# A helical minibinder on a cyclophilin-like surface

The binder covered a patch of strands, loops and a short helical turn on a cyclophilin-like fold protein from Burkholderiales. This surface mixed exposed aromatic rings with small polar side chains and charges of both signs. The starting design, a 79-residue minibinder, lay across it mainly through its second and third helices.

Target sequence: MPSPHPPFEQGSPRRSAATSAHSPRQRQRRRALSALLAQATLLSVPRAPALASTTHMKIQLSLDDLELQVRMEDHATARDFISLLPLHLSLEDYAAIEKIATLPRRLPTAGAPAGYTPEAGDLAYYAPWGNLALFYKGFSYSAGLIRLGRIEGPLEALAKSRSRTARWRLAGG

Starting binder sequence: NIFDETLKELEEIYKSAKSIYELKSKARPVAQEVREEVKAEAGGNPEEEEEDERRLQSIKKFMIRLMKQFEREKEAAEQ

Predicted structure:
Amino acid sequence: MPSPHPPFEQGSPRRSAATSAHSPRQRQRRRALSALLAQATLLSVPRAPALASTTHMKIQLSLDDLELQVRMEDHATARDFISLLPLHLSLEDYAAIEKIATLPRRLPTAGAPAGYTPEAGDLAYYAPWGNLALFYKGFSYSAGLIRLGRIEGPLEALAKSRSRTARWRLAGG
Amino acid sequence: NIFDETLKELEEIYKSAKSIYELKSKARPVAQEVREEVKAEAGGNPEEEEEDERRLQSIKKFMIRLMKQFEREKEAAEQ
């Protein structure tokens, strides 16, 4: 009587729809108040902040014949991926839609959406196989897929590249 | 075992698929189901988890080969 696994998941049943109503007045009051006068202390360390907390971090993706930047998203999965850099990974074409690279370990997925529909230019993590996916074409909804960022640069050159390796590193800000 | 069953299922999908898009669409749920079942059976035993990860990576490599083979056969037939 092996316990049956569900056959194919045709997508998890609808997401869990937790209602969450945020109480707006408390949030606003905390922000508004005391920014005001005392804190010109900032000018004591003008050079220290390497603005790592700006809107988006960027990483450099180096192939044998191509250099690209990726504008990274700011969520737990993407941050953990960034914490692994620098990386030197094998790269494979997959299904004429994407290139894939296996990570040395799995990334956390708590808090991520159940999946999404990838678009050309996405850098994503595919949780079931533990790999990165660099999409140069779109594909249908994929459960377990988490977008990590957007590839900036010529996607046609990415698609045509014959590089078998990819190097990933933080880009200067 | 689940890995042998998965390989047989992937071969059947390969034989029936009419396009690379169809092949990928049908193969993806199989890969996800294997991952879920393997995770449930391991039960947290580190040695079993490491071996299961190696087997999962072998299925991934098999899928990469199948996709490349399908593309070659499709391109030859469409010429």

Every structure and binding outcome here came from computation, not from experiment. Each mutant was built on the running best and compared with it, and all substitutions were in the binder.

## Helices 2 and 3 around target W129

The first mutant, V30A in helix 2, was predicted to diminish binding. Binder V30 had made no steady contact with the target, yet with alanine the complex could not be modelled with confidence. The contacts did not explain this, though valine may have helped support the binder's own fold.

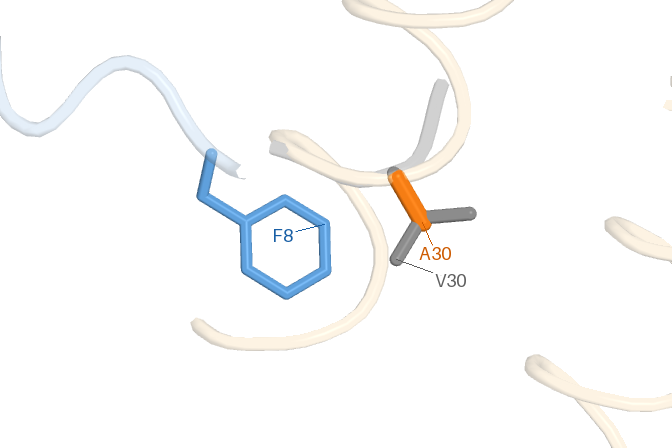
V30A near target F8, with the old side chain in gray, the new one in orange and target residues in blue. Throughout, dashed lines are the polar contacts of just the one model drawn; the text goes by what most predictions agree on, which may be fewer bonds.

Y21Q, R35Y and K60R together had a positive predicted effect. In helix 2, Q21 lay against target F139 as the tyrosine had. Binder R35 had sat close to the like charge of target R106; Y35 removed that pairing, kept contact with target R106 and P128, and reached A127. In helix 3, R60 retained the lysine's hydrogen bond to target T102 and its contact with W129, while also hydrogen-bonding to N131. The pose shifted, and binder K24 left target A95. Reduced repulsion and arginine's broader hydrogen bonding were plausible contributors, but neither was isolated. All three substitutions were carried forward.

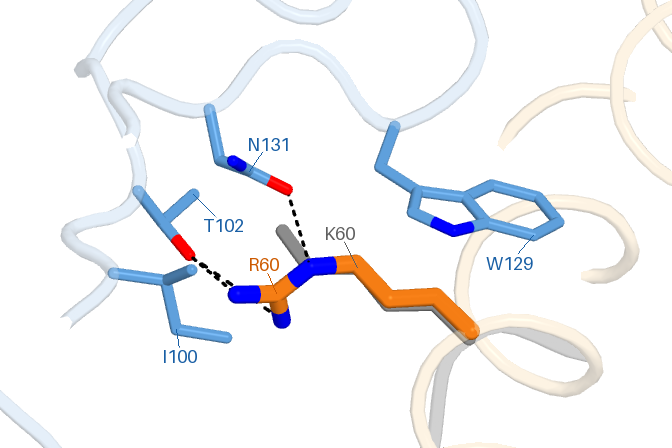
K60R with target I100, T102, W129 and N131.

Combining V30T, A31Y and E71F was expected to reduce affinity sharply, and gave no reliable placement of the binder. Binder V30 had only grazed target R25, and E71 had brushed A95 and A96, whereas A31 had rested against target W129. Tyrosine may have been too bulky there, although either accompanying substitution could have been responsible.

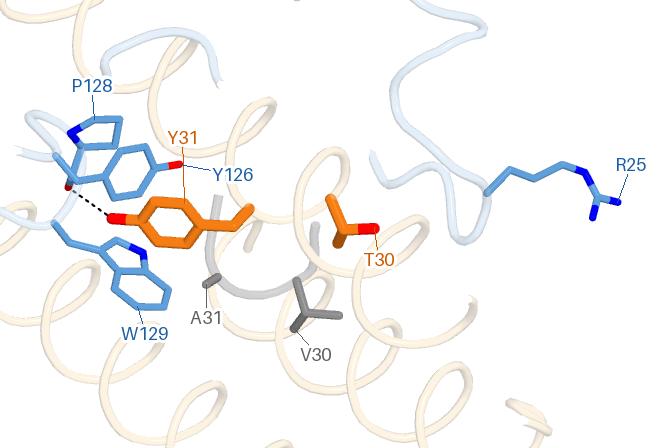
A31Y and V30T with target R25, Y126, P128 and W129.

The calculation disfavored the mutant carrying I20E, E53D and Q57R. E20 gave up the isoleucine's nonpolar contact with target A95, and R57 lost the glutamine's hydrogen bond to the backbone of target W129. The shorter D53 still formed a salt bridge with target R106 but no longer packed against it. These losses probably outweighed the contacts that binder R60 and M67 gained in the shifted pose.

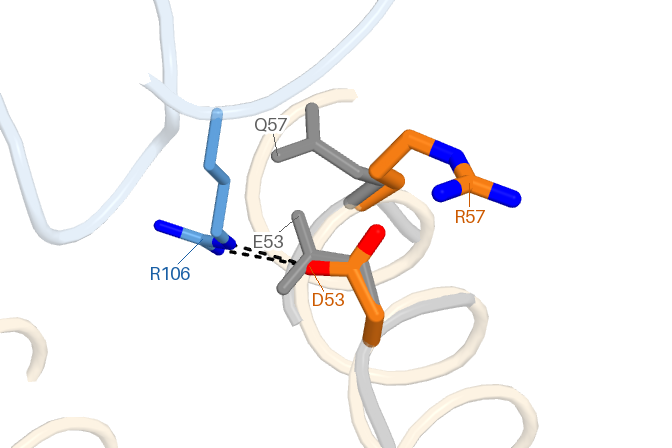
E53D and Q57R with target R106.

## The edges of the footprint

With E36Y, predicted binding was reduced. The helix 2 glutamate had scarcely reached target A32, while the tyrosine hydrogen-bonded to the backbone of target G144. The binder moved, however: its K24 regained target A95, but R28 stopped packing against target S142 and R60 lost its bond to target N131. The new bond apparently did not repay the rearrangement.

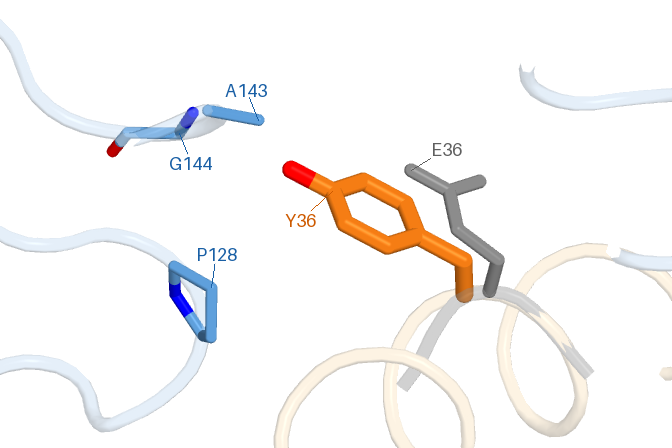
E36Y with target P128, A143 and G144.

The pair Q32E and M67V had a negative predicted effect. Binder Q32 had touched target P128 and A143, and E32 kept only A143. In helix 3, V67 retained target Y94 and added A95 as the pose shifted. A charge beside nonpolar residues, or a branched side chain less suited to a helix, could have been the cost.

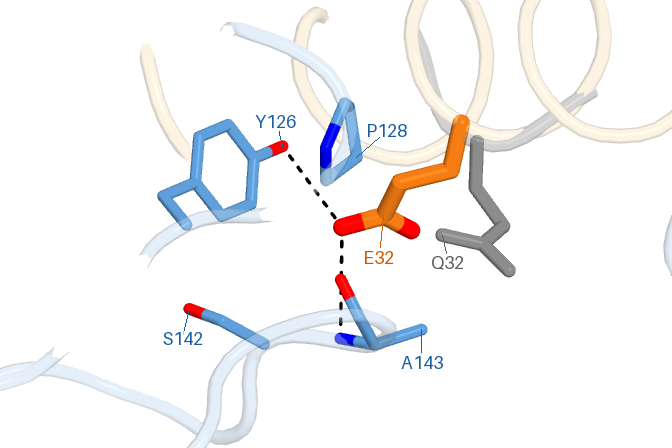
Q32E with target Y126, P128, S142 and A143.

T6D with E71Q was predicted to boost binding. Position 6 in helix 1 had no steady target contact before or after, and Q71 only skimmed target A96, where the glutamate had skimmed both A95 and A96. The visible gains lay elsewhere on helix 3, as binder M63 settled against target Y94 and M67 against A95. This suggested an indirect benefit through seating of the helix. Both substitutions joined the running best.

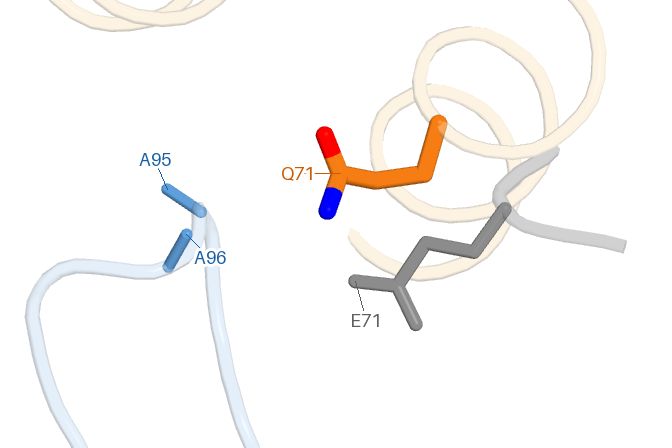
E71Q with target A95 and A96.

## Beside the target's P128–W129 turn

A31S on its own was favored by the calculation. Serine preserved the alanine's contact with target W129 and added a hydrogen bond to it. In the adjusted pose, binder K24 exchanged target Y94 for I97. A small, neutral hydroxyl seemed to suit this spot, supplying a polar partner with little extra bulk. S31 was kept.

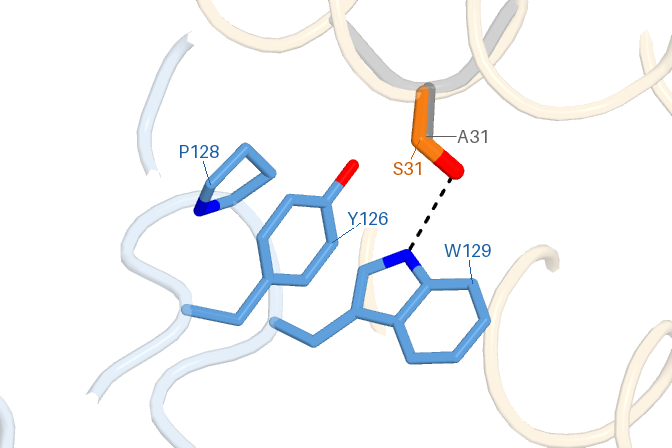
A31S with target Y126, P128 and W129.

L56A in helix 3 was expected to reduce affinity. Leucine and alanine both made only glancing contact with target R106, P128 and W129, so the contacts offered little explanation. The pose did move, and the leucine may have helped position the helix.

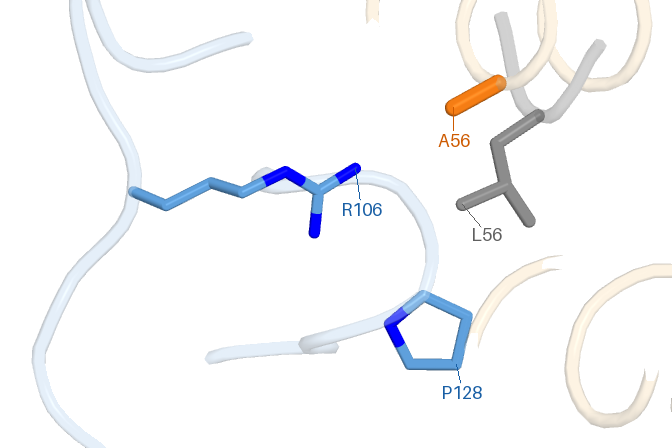
L56A with target R106 and P128.

## Charged side chains and outlying positions

For the mutant combining D6N, G43H and K68G, the predicted effect was negative. Position 6 stayed clear of the target, and H43 lost the loop glycine's faint contact with target R30. G68 removed the salt bridge to target E92 and placed a flexible residue in helix 3. That looked the likeliest cause, and the return of binder K24 to target Y94 evidently did not compensate.

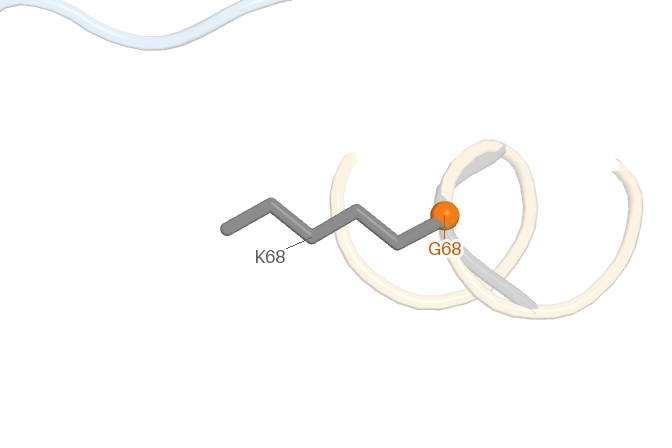
K68G, with no target residue close enough to be drawn.

D6Q, K24I and G43Q were jointly predicted to diminish binding. Neither glutamine engaged the target steadily. I24 still touched target F139 but lost the lysine's contact with I97 and its salt bridge to E98. As the pose changed, binder R28 lost hydrogen bonds to target S140 and Y141, while R60 gained a salt bridge to target E92. Lysine probably suited position 24 because it offered both a nonpolar stem and a charged tip.

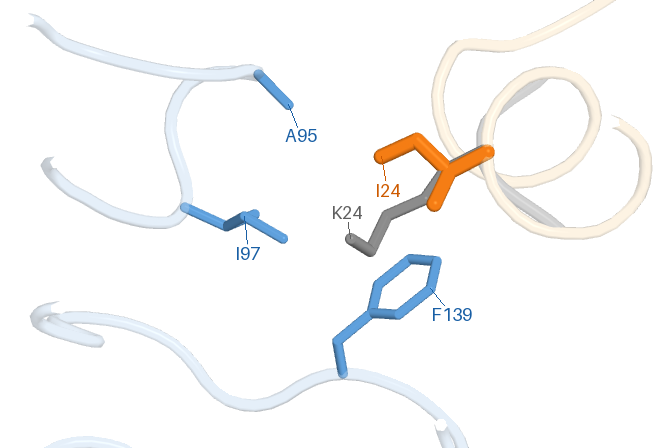
K24I with target A95, I97 and F139.

A40N left predicted binding essentially unchanged, and it was not adopted. Neither residue at this helix 2 position held a target contact. Binder R28 ceased packing against target S142 without evident cost, so the same loss in E36Y was unlikely to explain that result alone.

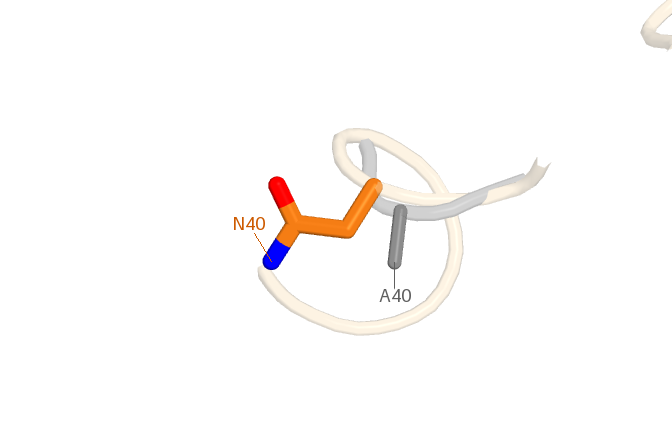
A40N, with no target residue within drawing range.

The predicted effect of E9G with E49D was also about neutral, and the running best stood. Binder E9 had lain against target R14, and binder E49 had grazed target R31. Both contacts disappeared, suggesting that they contributed little.

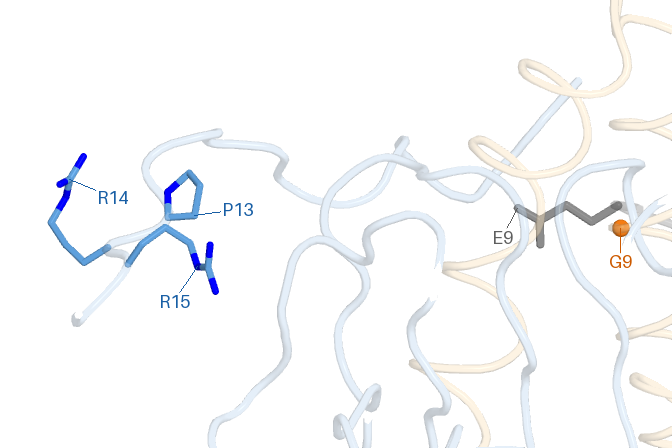
E9G in the binder with target P13, R14 and R15.

## The faces toward target R106, W129 and F139

The calculation disfavored L56R. Arginine made fuller contact with target R106 than leucine had, but brought positive charges together, and binder M63 slipped off target Y94. Repulsion was a reasonable suspect. Since alanine had also fared worse, losing the leucine itself probably mattered too.

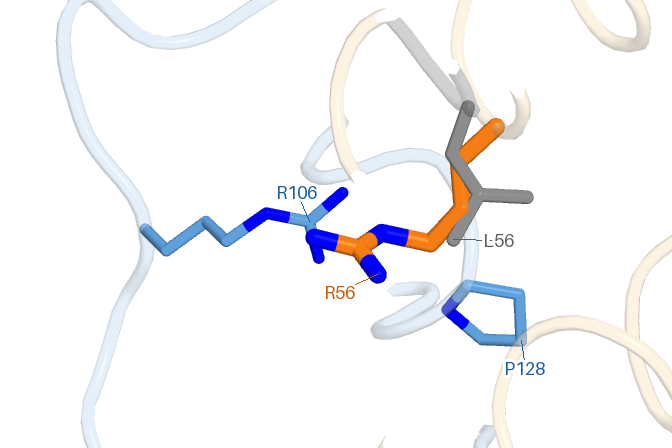
L56R with target R106 and P128.

Predicted binding fell steeply with E37H, R55M and R60F, and the binder's position became uncertain. Binder E37 and R55 had lacked steady target contacts, whereas R60 had hydrogen-bonded to target T102 and leaned on W129. A phenylalanine side chain could not supply that bond, making it the leading suspect, though effects on the binder's fold were also possible.

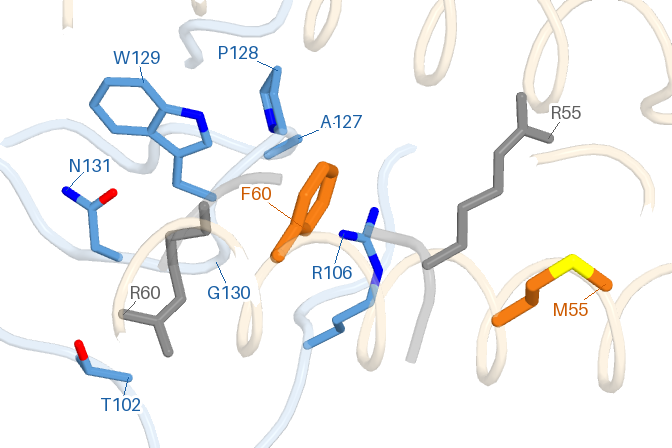
R60F and R55M with target T102, R106, P128, W129 and N131.

The mutant bearing E9L, I20E and S31D was expected to reduce affinity greatly. L9 lost contact with target R14, E20 only brushed target A95 and A96, and binder Q21 came away from target F139. D31 kept both the packing and the hydrogen bond at target W129, but may have paid a penalty for partly burying a charge. I20E had now appeared in two disfavored mutants, although never alone.

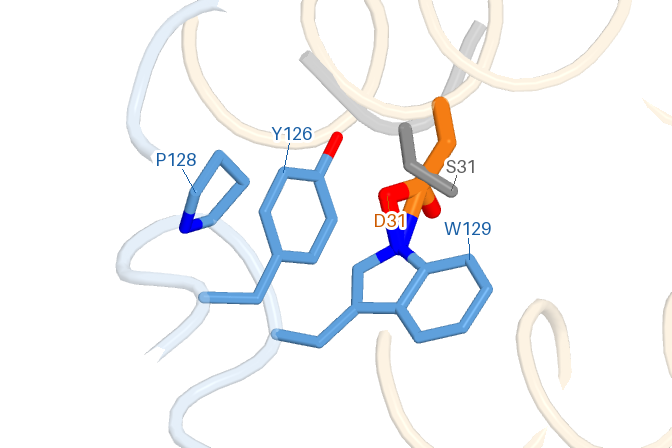
S31D with target Y126, P128 and W129.

E5D made no appreciable difference to predicted binding and was not retained. Neither acid at this helix 1 position contacted the target steadily. In the shifted pose, binder R28 lost its contact with target F139 and its hydrogen bonds to S140, so those particular interactions appeared dispensable.

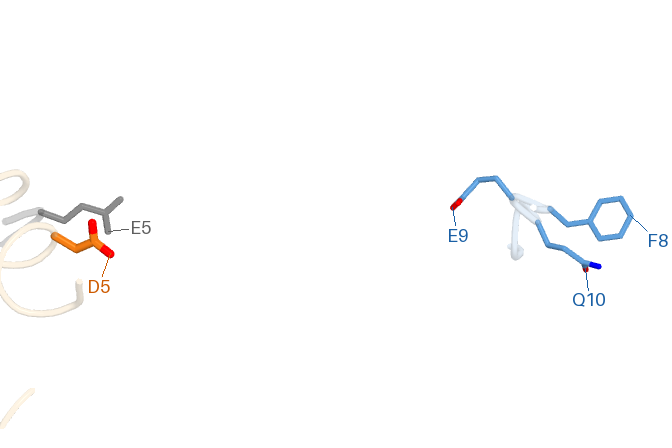
E5D with target F8, E9 and Q10.

R28G, L56F and I64V together had a strongly negative predicted effect, leaving no trustworthy model of the complex. Binder R28 had lain against target F139 and S142 and hydrogen-bonded along S140–S142; glycine removed that whole side chain and could have loosened helix 2. V64 shortened an isoleucine that had fitted against target Y94 and I100, and F56 put a bulky ring at an already sensitive position. Their separate contributions could not be resolved.

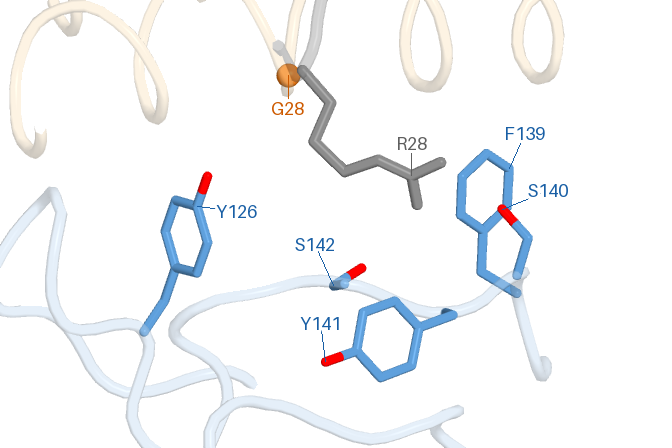
R28G with target Y126, F139, S140, Y141 and S142.

## What this target wants from a binder

The overall best design carried T6D, Y21Q, A31S, R35Y, K60R and E71Q. Its predicted binding was far better than that of the start, and its interface was modelled with confidence.

Final binder sequence: NIFDEDLKELEEIYKSAKSIQELKSKARPVSQEVYEEVKAEAGGNPEEEEEDERRLQSIRKFMIRLMKQFQREKEAAEQ

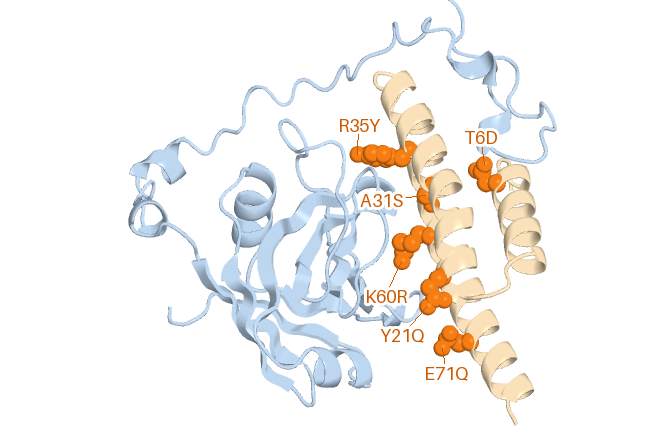
The whole final complex, with the target in pale blue, the binder in pale orange and the side chains that differ from the start as orange spheres.

The predictions favored a binder that surrounded target W129 with a small neutral hydroxyl at position 31, a glutamine at 57 bonding to the backbone, and an arginine at 60 reaching target T102. Nonpolar binder residues I20, M63, I64 and M67 covered the target's Y94, A95 and I100 patch, while binder Y35 lay over target A127 and P128. Binder Q21, K24 and R28 met target F139, with R28 also bonding along the adjoining loop.

Complementary charges ringed this center: binder K24 paired with target E98, K68 with E92, and E53 with R106. Farther out, binder E41 and E48 paired with target R25 and R29, though neither was tested.

The calculations argued against positive charge facing target R106, bulk or negative charge at binder position 31, an acid at 20, and stripping the side chains at 28 or 68. Much of that evidence came from combined substitutions and remained tentative. Single substitutions more directly favored keeping binder V30, E36 and L56, even though these barely reached the target.